A Nanobody Against a Branchiostoma RING Domain

The target was a RING-type domain-containing protein from the lancelet Branchiostoma, possibly just one domain of the full protein.

Target sequence: MREDIYKDLECDYLAQVEDVLEHSSPKRHQGKQLQAIMTTFERENLTCCVHLGVFEKNPRLLPCLHHLCDDCLTALMRNSITFRCPLCMKKYMVPWKGVEAFNQDPRLMSLRNKLKQAMNRNRTTLRQLLNSALLPWV

The binder was a nanobody, numbered here sequentially along its chain.

Starting sequence: QVQLVESGGGLVRPGGSLRLSCAASGSPFSIYFMGWYRQAPGKQRELVARILRGGSTYYADSVKGRFTISRDNAKNAVYLQMNSLKPEDTAVYYCNADLYFNEDADYWGQGTQVTVSS

Computed backbone of the complex, before any changes:
């Protein structure tokens, strides 16, 4: 996948977070709206297409640019000298190193962390303002 | 045991649209990886689109942005919406179901002809 695809995904999800933080009223519903954004992000971007669970660590990147978790990739390589990407069916030889022959891709879990930081930024700002003389009534 | 029946093929002018349907019988449908392949005269059969049991999709570069694969597990059906059709899309289109880890569970339909011509 190209680097610009990840930047577009980042911009889209950060804009959704900022929209909720600026336009959600009453603010007590803001937490549910932010959680819905995170749940959608995880379902669409951090879910292994084989076992259907959210990635617990950085997924492995195949040369066809598709992601798999370590356990599913190990299962695909069992009992054969070849395996196929379950998404595009491109065929690969099973490497001597097993799953370690394929790089972990940190970009999607890093984006999840950026989204978590953005979701918490206004909470920190409000706490900082409440602790100062500028906005004692907020 | 899974039986697959394609429908919705036909003759269409360039720029037109068709929707292919694949009806599956034999349960359980929801555990299968589903795909559409095509074969033009004198060419090898090629993967067009694939939809995994969790809904993840793949498209060949030649159809990306023009074709959409979908599945309806309640109706045991897979669809291929084909928009902005080109003469090079002319082929027999086959529905496929497989259980990747079980080599004996690889099923194909009879095919449906799609012809894009003026």
């Amino acid at each position: 996948m190209r680097e610009d695809i990840y930047k577009d995904l980042e911009c889209d999800y950060l804009a959704q977070v900022e929209d909720v933080l600026e336009h959600s009223s009453p603010k007590r519903h803001q937490g549910k709206q932010l959680q819905a954004i995170m749940t959608t992000f995880e379902r669409e971007n951090l879910t292994c297409c084989v076992h259907l669970g959210v990635f617990e660590k950085n997924p492995r990147l195949l040369p066809c640019l598709h992601h798999l978790c370590d356990d599913c990739l190990t299962a695909l390589m069992r009992n054969s000298i070849t395996f196929r990407c379950p998404l595009c069916m491109k065929k690969y030889m099973v490497p001597w190193k097993g799953v370690e022959a394929f790089n972990q891709d940190p970009r999607l879990m890093s984006l999840r962390n950026k989204l978590k930081q953005a979701m918490n930024r206004n909470r920190t700002t409000l706490r900082q303002l409440l602790n100062s003389a500028l906005l004692p009534w907020v | 045991q899974v039986q697959l029946v394609e429908s919705g093929g036909g003759l269409v002018r360039p720029g037109g649209s068709l929707r292919l349907s694949c009806a599956a019988s034999g349960s359980p449908f929801s555990i299968y990886f589903m795909g559409w392949y095509r074969q033009a005269p004198g060419k090898q059969r090629e993967l067009v689109a694939r939809i995994l049991r969790g809904g993840s999709t793949y498209y060949a570069d030649s159809v990306k942005g023009r074709f959409t694969i979908s599945r309806d597990n309640a109706k045991n059906a897979v669809y291929l919406q084909m928009n902005s059709l080109k003469p090079e899309d002319t082929a027999v289109y086959y529905c496929n179901a497989d259980l990747y880890f079980n080599e004996d569970a690889d099923y194909w339909g009879q095919g449906t002809q799609v012809t894009v011509s003026s």

The site on the target was largely hydrophobic. Loops supplied Cys49 through Leu52, Ser80, and Pro86 through Cys88; helices supplied Cys72, Ala75 and Leu76; and strands supplied His66 and Met89. Every structure and binding effect described here was computed, not measured. Each step was made on the baseline, the best design up to that point, and compared with it.

We begin with leucine in place of both Phe33 in the binder's CDR1 and Tyr58 in its CDR2. Phe33 only grazed the target's Pro86, while Tyr58 lay against His66, Leu87 and Cys88. Predicted binding fell sharply, and the variant had no reliable placement on the target. Losing a broad aromatic face may have left a gap, though either change could have been responsible.

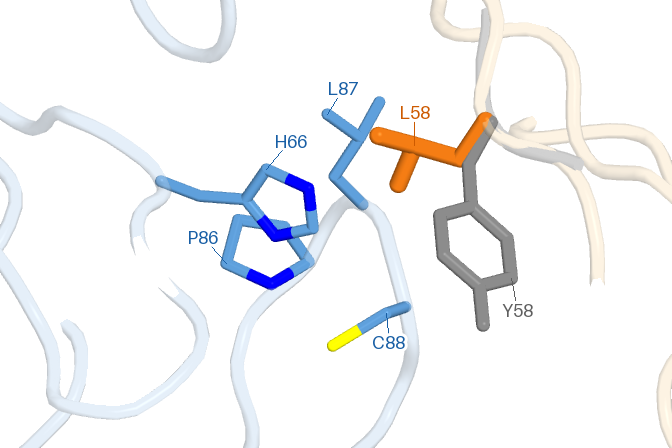
Leucine in place of Tyr58, overlaid on the earlier pose near the target's His66, Pro86, Leu87 and Cys88, with the old side chain gray, the new one orange and target residues blue. Here and below, any dashes link polar atoms that lie close in one sampled model; the text goes by what most predictions agree on, which may be fewer bonds.

Next came lysine in place of Ile31, a CDR1 residue with no steady hold on the target. Edited this way, the binder was predicted to bind more strongly, and Lys31 entered the baseline. The lysine made no lasting contact either, so the interface did not explain the gain. A charged side chain may simply have suited an exposed position better.

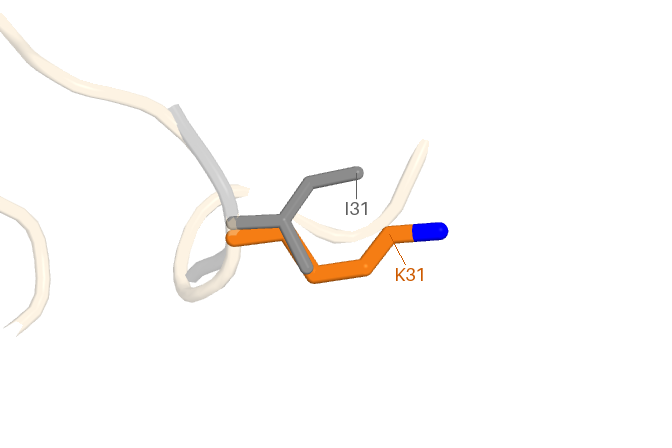
Lysine in place of Ile31, with no target residue near enough to draw.

The following step put tyrosine in place of Arg50 and phenylalanine in place of Tyr58, both in CDR2. Arg50 hydrogen-bonded to the backbone of the target's Pro86 and leaned on Met89, while Tyr58 covered His66, Leu87 and Cys88. The variant's modelled engagement faded badly, with no dependable pose. Tyrosine probably could not reproduce arginine's flexible reach to the backbone, but the hydroxyl lost at position 58 may also have mattered.

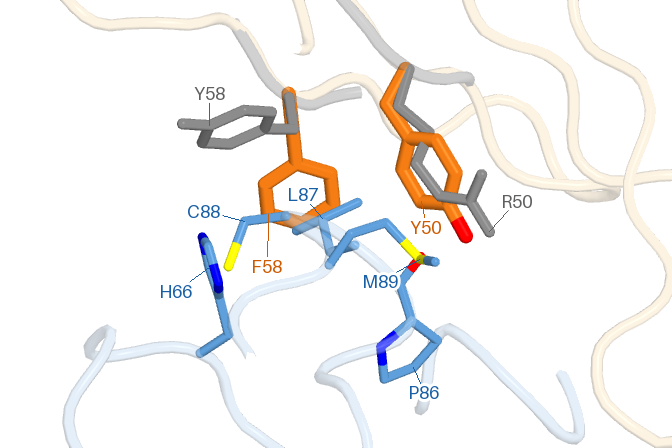
Tyrosine in place of Arg50 and phenylalanine in place of Tyr58, overlaid on the earlier pose beside the target's His66 and Pro86 through Met89.

Then tryptophan went in place of Arg50 alone, the binder's link to the target's Pro86 and Met89. With that change, expected binding dropped steeply, and no convincing complex emerged. Arginine offers a slender chain for packing and a tip that donates hydrogen bonds, and a rigid ring seemed unable to do both jobs here.

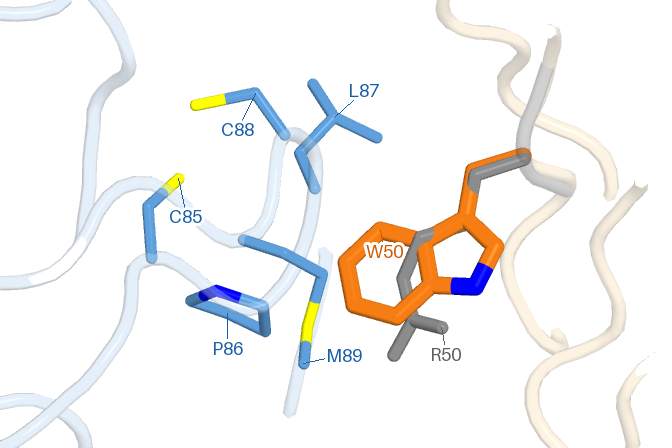
Tryptophan in place of Arg50, overlaid on the earlier pose near the target's Cys85 through Met89.

Further along CDR2, leucine went in place of Gly54, which just brushed the target's Leu52. The computed result was far weaker binding, without a trustworthy pose. Glycine takes up little room and permits backbone angles that other residues resist, so leucine may have crowded or distorted the loop.

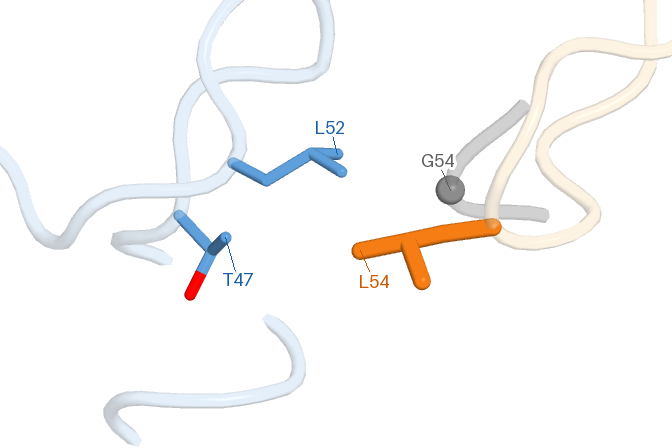
Leucine in place of Gly54, with the target's Thr47 and Leu52.

Next door, tyrosine went in place of the binder's Arg53, which hydrogen-bonded to the backbone of the target's Val50. So edited, the nanobody was expected to bind more tightly, and Tyr53 joined Lys31 in the baseline. Tyrosine kept a hydrogen bond to that backbone and also settled against the target's Val50 and Leu52. The gain plausibly came from covering these nonpolar side chains without giving up the polar link.

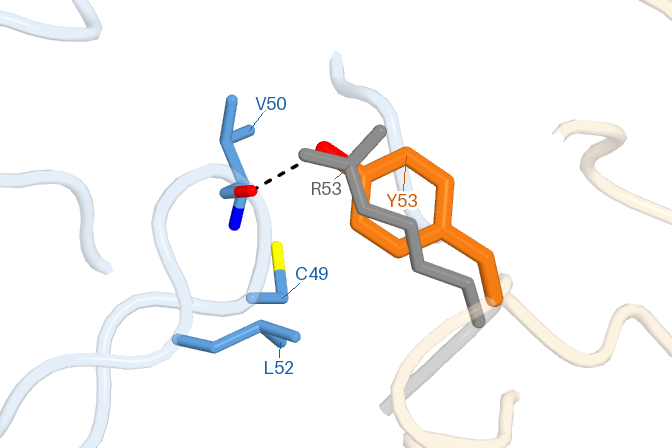
Tyrosine in place of Arg53, with the target's Cys49, Val50 and Leu52.

In CDR3, tryptophan was tried in place of Phe101, which rested on the target's Val50, Ala75 and Leu76. The variant's predicted engagement remained about steady, so the baseline kept phenylalanine. Tryptophan still met Val50 and Leu76 but no longer Ala75. This patch apparently accepted a larger ring without rewarding it.

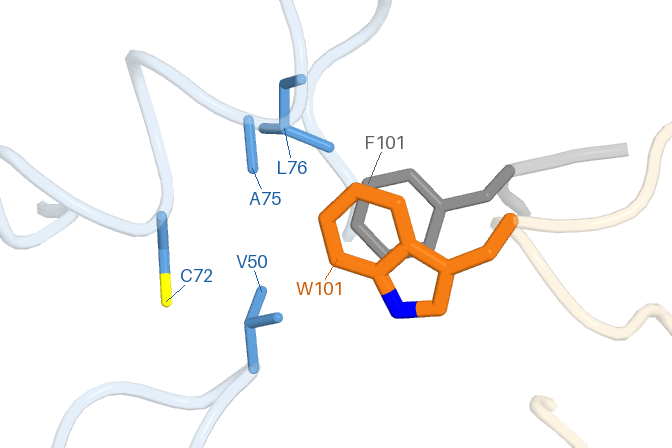
Tryptophan in place of Phe101, with the target's Val50, Cys72, Ala75 and Leu76.

Back in CDR2, methionine went in place of Tyr58, the ring lying over the target's His66, Leu87 and Cys88. With this change, modelled binding went down heavily, and the nanobody found no secure position. Since nothing else was altered, the loss could be traced to position 58. A flexible hydrophobic chain seemed a poor substitute for tyrosine's flat ring and polar tip.

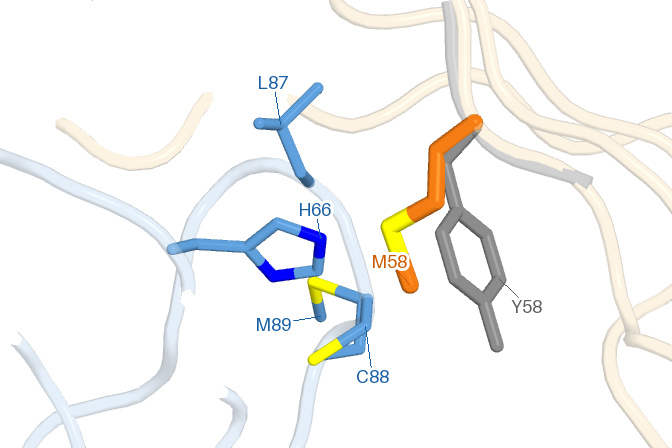
Methionine in place of Tyr58, overlaid on the earlier pose by the target's His66, Leu87, Cys88 and Met89.

Another step put serine in place of the binder's Gly54, with its faint touch on the target's Leu52. Predicted binding was much weaker. Yet serine hydrogen-bonded to the backbone of the target's Cys49 and pressed against Cys49 and Leu52, so the contacts did not account for the loss. With both a small polar residue and a larger nonpolar one faring poorly, the loop probably depended on glycine's backbone freedom.

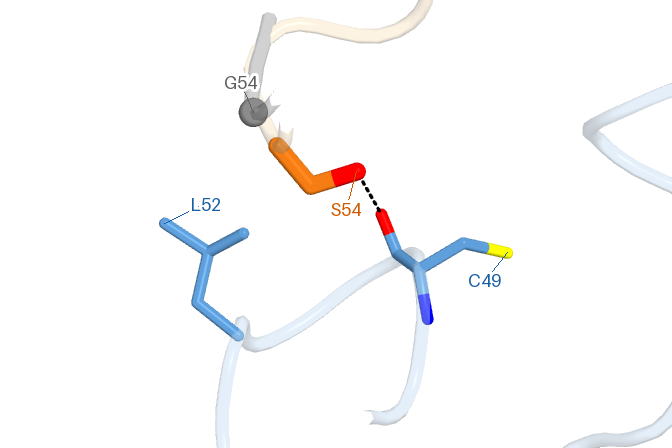
Serine in place of Gly54, with the target's Cys49 and Leu52.

Methionine in place of Thr57 in CDR2 was then paired with tyrosine in place of Phe101 in CDR3. Thr57 skimmed the target's Leu87, and Phe101 sat on Val50, Ala75 and Leu76. The edited binder was predicted to bind about as strongly as before, and neither change was kept. Methionine also only skimmed Leu87, and tyrosine retained all of phenylalanine's partners, which probably explained why so little moved.

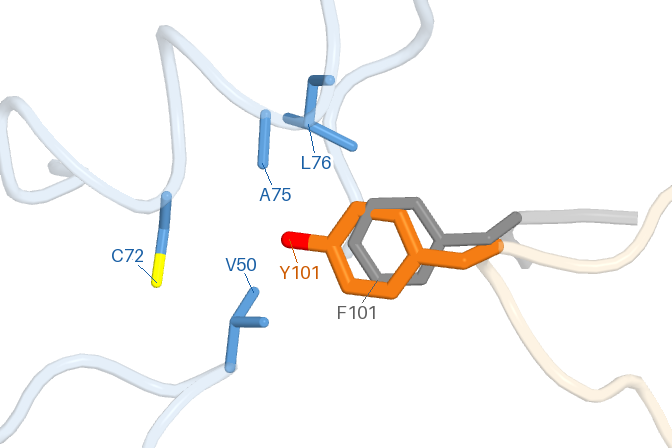
Tyrosine in place of Phe101, with the target's Val50, Cys72, Ala75 and Leu76.

The next pair was asparagine in place of Phe33 in CDR1 and phenylalanine in place of Tyr100 in CDR3. In this baseline, Phe33 rested on the target's Pro86, while Tyr100 lay against Leu76, Arg84 and Pro86 and hydrogen-bonded to the Arg84 backbone. The variant's computed engagement strengthened, and both changes were carried forward.

Asn33 had no steady contact, while Phe100 left the target's Leu76 and Arg84, stayed on Pro86 and picked up Val50. Perhaps the smaller neighbour and the missing hydroxyl let the ring seat better on this nonpolar surface, but neither change was tested alone. The hydrogen bond to Arg84 was evidently dispensable in this combination.

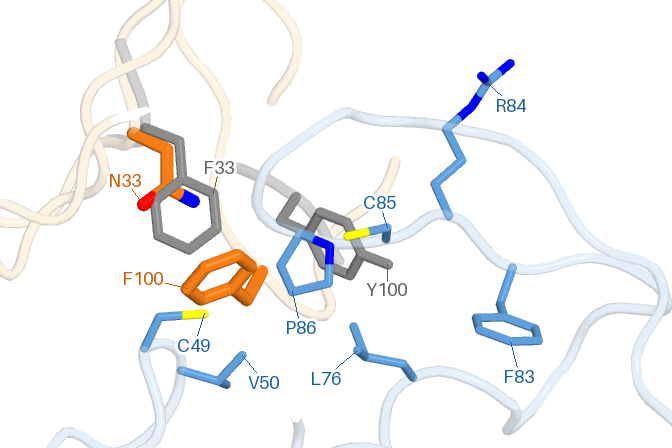
Asparagine in place of Phe33 and phenylalanine in place of Tyr100, with target residues including Val50, Leu76, Arg84 and Pro86.

In CDR1, phenylalanine then went in place of Met34, which made no regular contact with the target. With this change, expected binding stayed put, and so did the baseline. Phenylalanine did not engage the target either. This position usually points into a nanobody's core, which may have absorbed the swap.

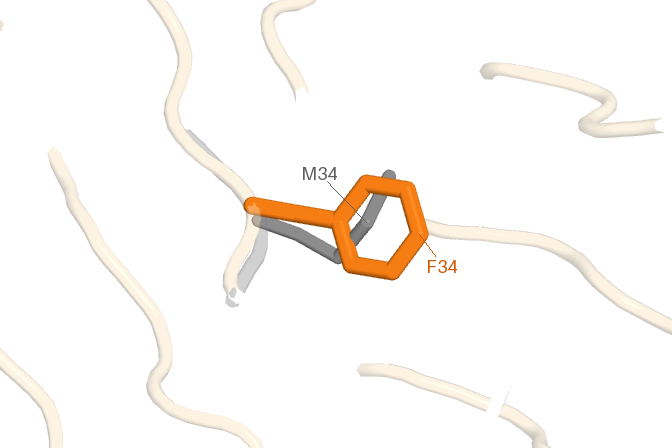
Phenylalanine in place of Met34, with no target residue close enough to show.

Isoleucine in place of Tyr58 in CDR2 came together with methionine in place of Phe100 in CDR3. Tyr58 covered the target's His66, Leu87 and Cys88, and Phe100 lay on Val50 and Pro86. The prediction was a large loss of binding, with no settled pose. Given the earlier results at position 58, losing that tyrosine may have been enough, so methionine at position 100 could not be judged separately.

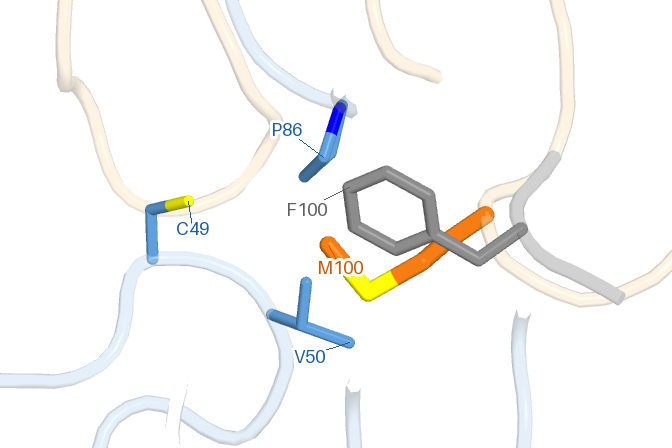
Methionine in place of Phe100, overlaid on the earlier pose near the target's Cys49, Val50 and Pro86.

Then came isoleucine in place of Phe29 in CDR1 and aspartate in place of Asn102 in CDR3. Neither original residue touched the target consistently. With these changes, the binder was expected to hold on about as well as before, and the baseline stood. The replacements also made no steady contact, which likely explained the flat result.

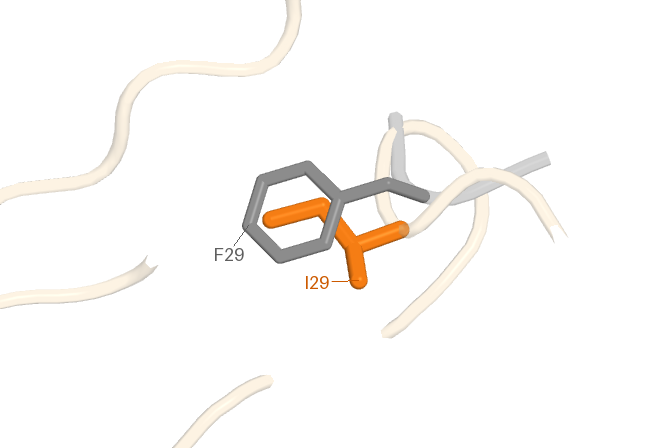
Isoleucine in place of Phe29, with no target residue within drawing range.

Within CDR3, leucine went in place of Asp98 and methionine in place of Phe101. Asp98 lightly touched the target's Met89, while Phe101 sat on Val50, Ala75 and Leu76. The variant's predicted engagement fell a long way, leaving no credible pose. Tryptophan and tyrosine had been tolerated at position 101, so the missing ring was a plausible cause, although Asp98 might equally have been supporting the loop's shape.

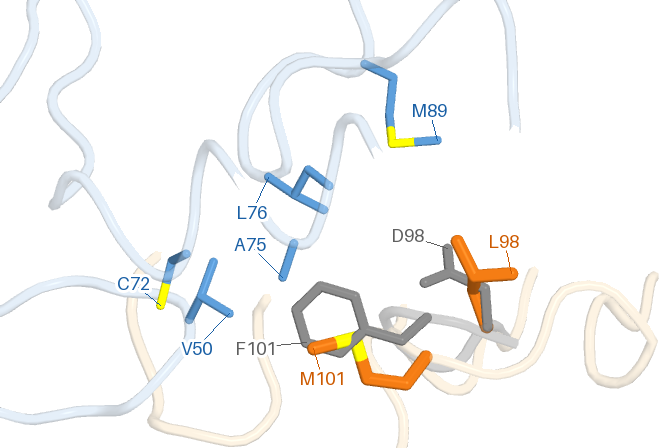
Leucine in place of Asp98 and methionine in place of Phe101, overlaid on the earlier pose with the target's Val50, Cys72, Ala75, Leu76 and Met89.

The best design overall carried Lys31, Asn33, Tyr53 and Phe100. It was predicted to bind far better than the starting nanobody, with a confidently modelled interface.

Final sequence: QVQLVESGGGLVRPGGSLRLSCAASGSPFSKYNMGWYRQAPGKQRELVARILYGGSTYYADSVKGRFTISRDNAKNAVYLQMNSLKPEDTAVYYCNADLFFNEDADYWGQGTQVTVSS

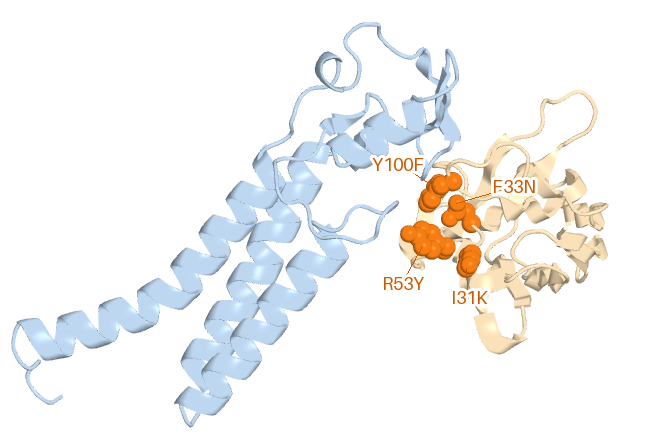
The whole final complex, with the target pale blue, the binder pale orange and the side chains that differ from the start as orange spheres.

So what did this target want? The predictions favored hydrophobic packing anchored by hydrogen bonds to its backbone. In CDR2, that meant arginine at position 50 reaching the target's Pro86 and Met89, tyrosine at 53 against Val50 and Leu52, glycine at 54, and tyrosine at 58 over His66, Leu87 and Cys88. The binder's framework Leu47 packed against Cys88 and Met89, and its own Leu52 against Cys49, Pro86 and Leu87, though neither was varied.

In CDR3, the predictions favored phenylalanine at 100 on the target's Val50 and Pro86, in combination with asparagine at binder position 33, and an aromatic ring at 101 on Val50 and Leu76. Away from the interface, they preferred lysine to isoleucine at 31. They argued against a bulky ring at 50, adding a side chain at 54, an aliphatic chain at 58 and, less certainly, removing the ring at 101.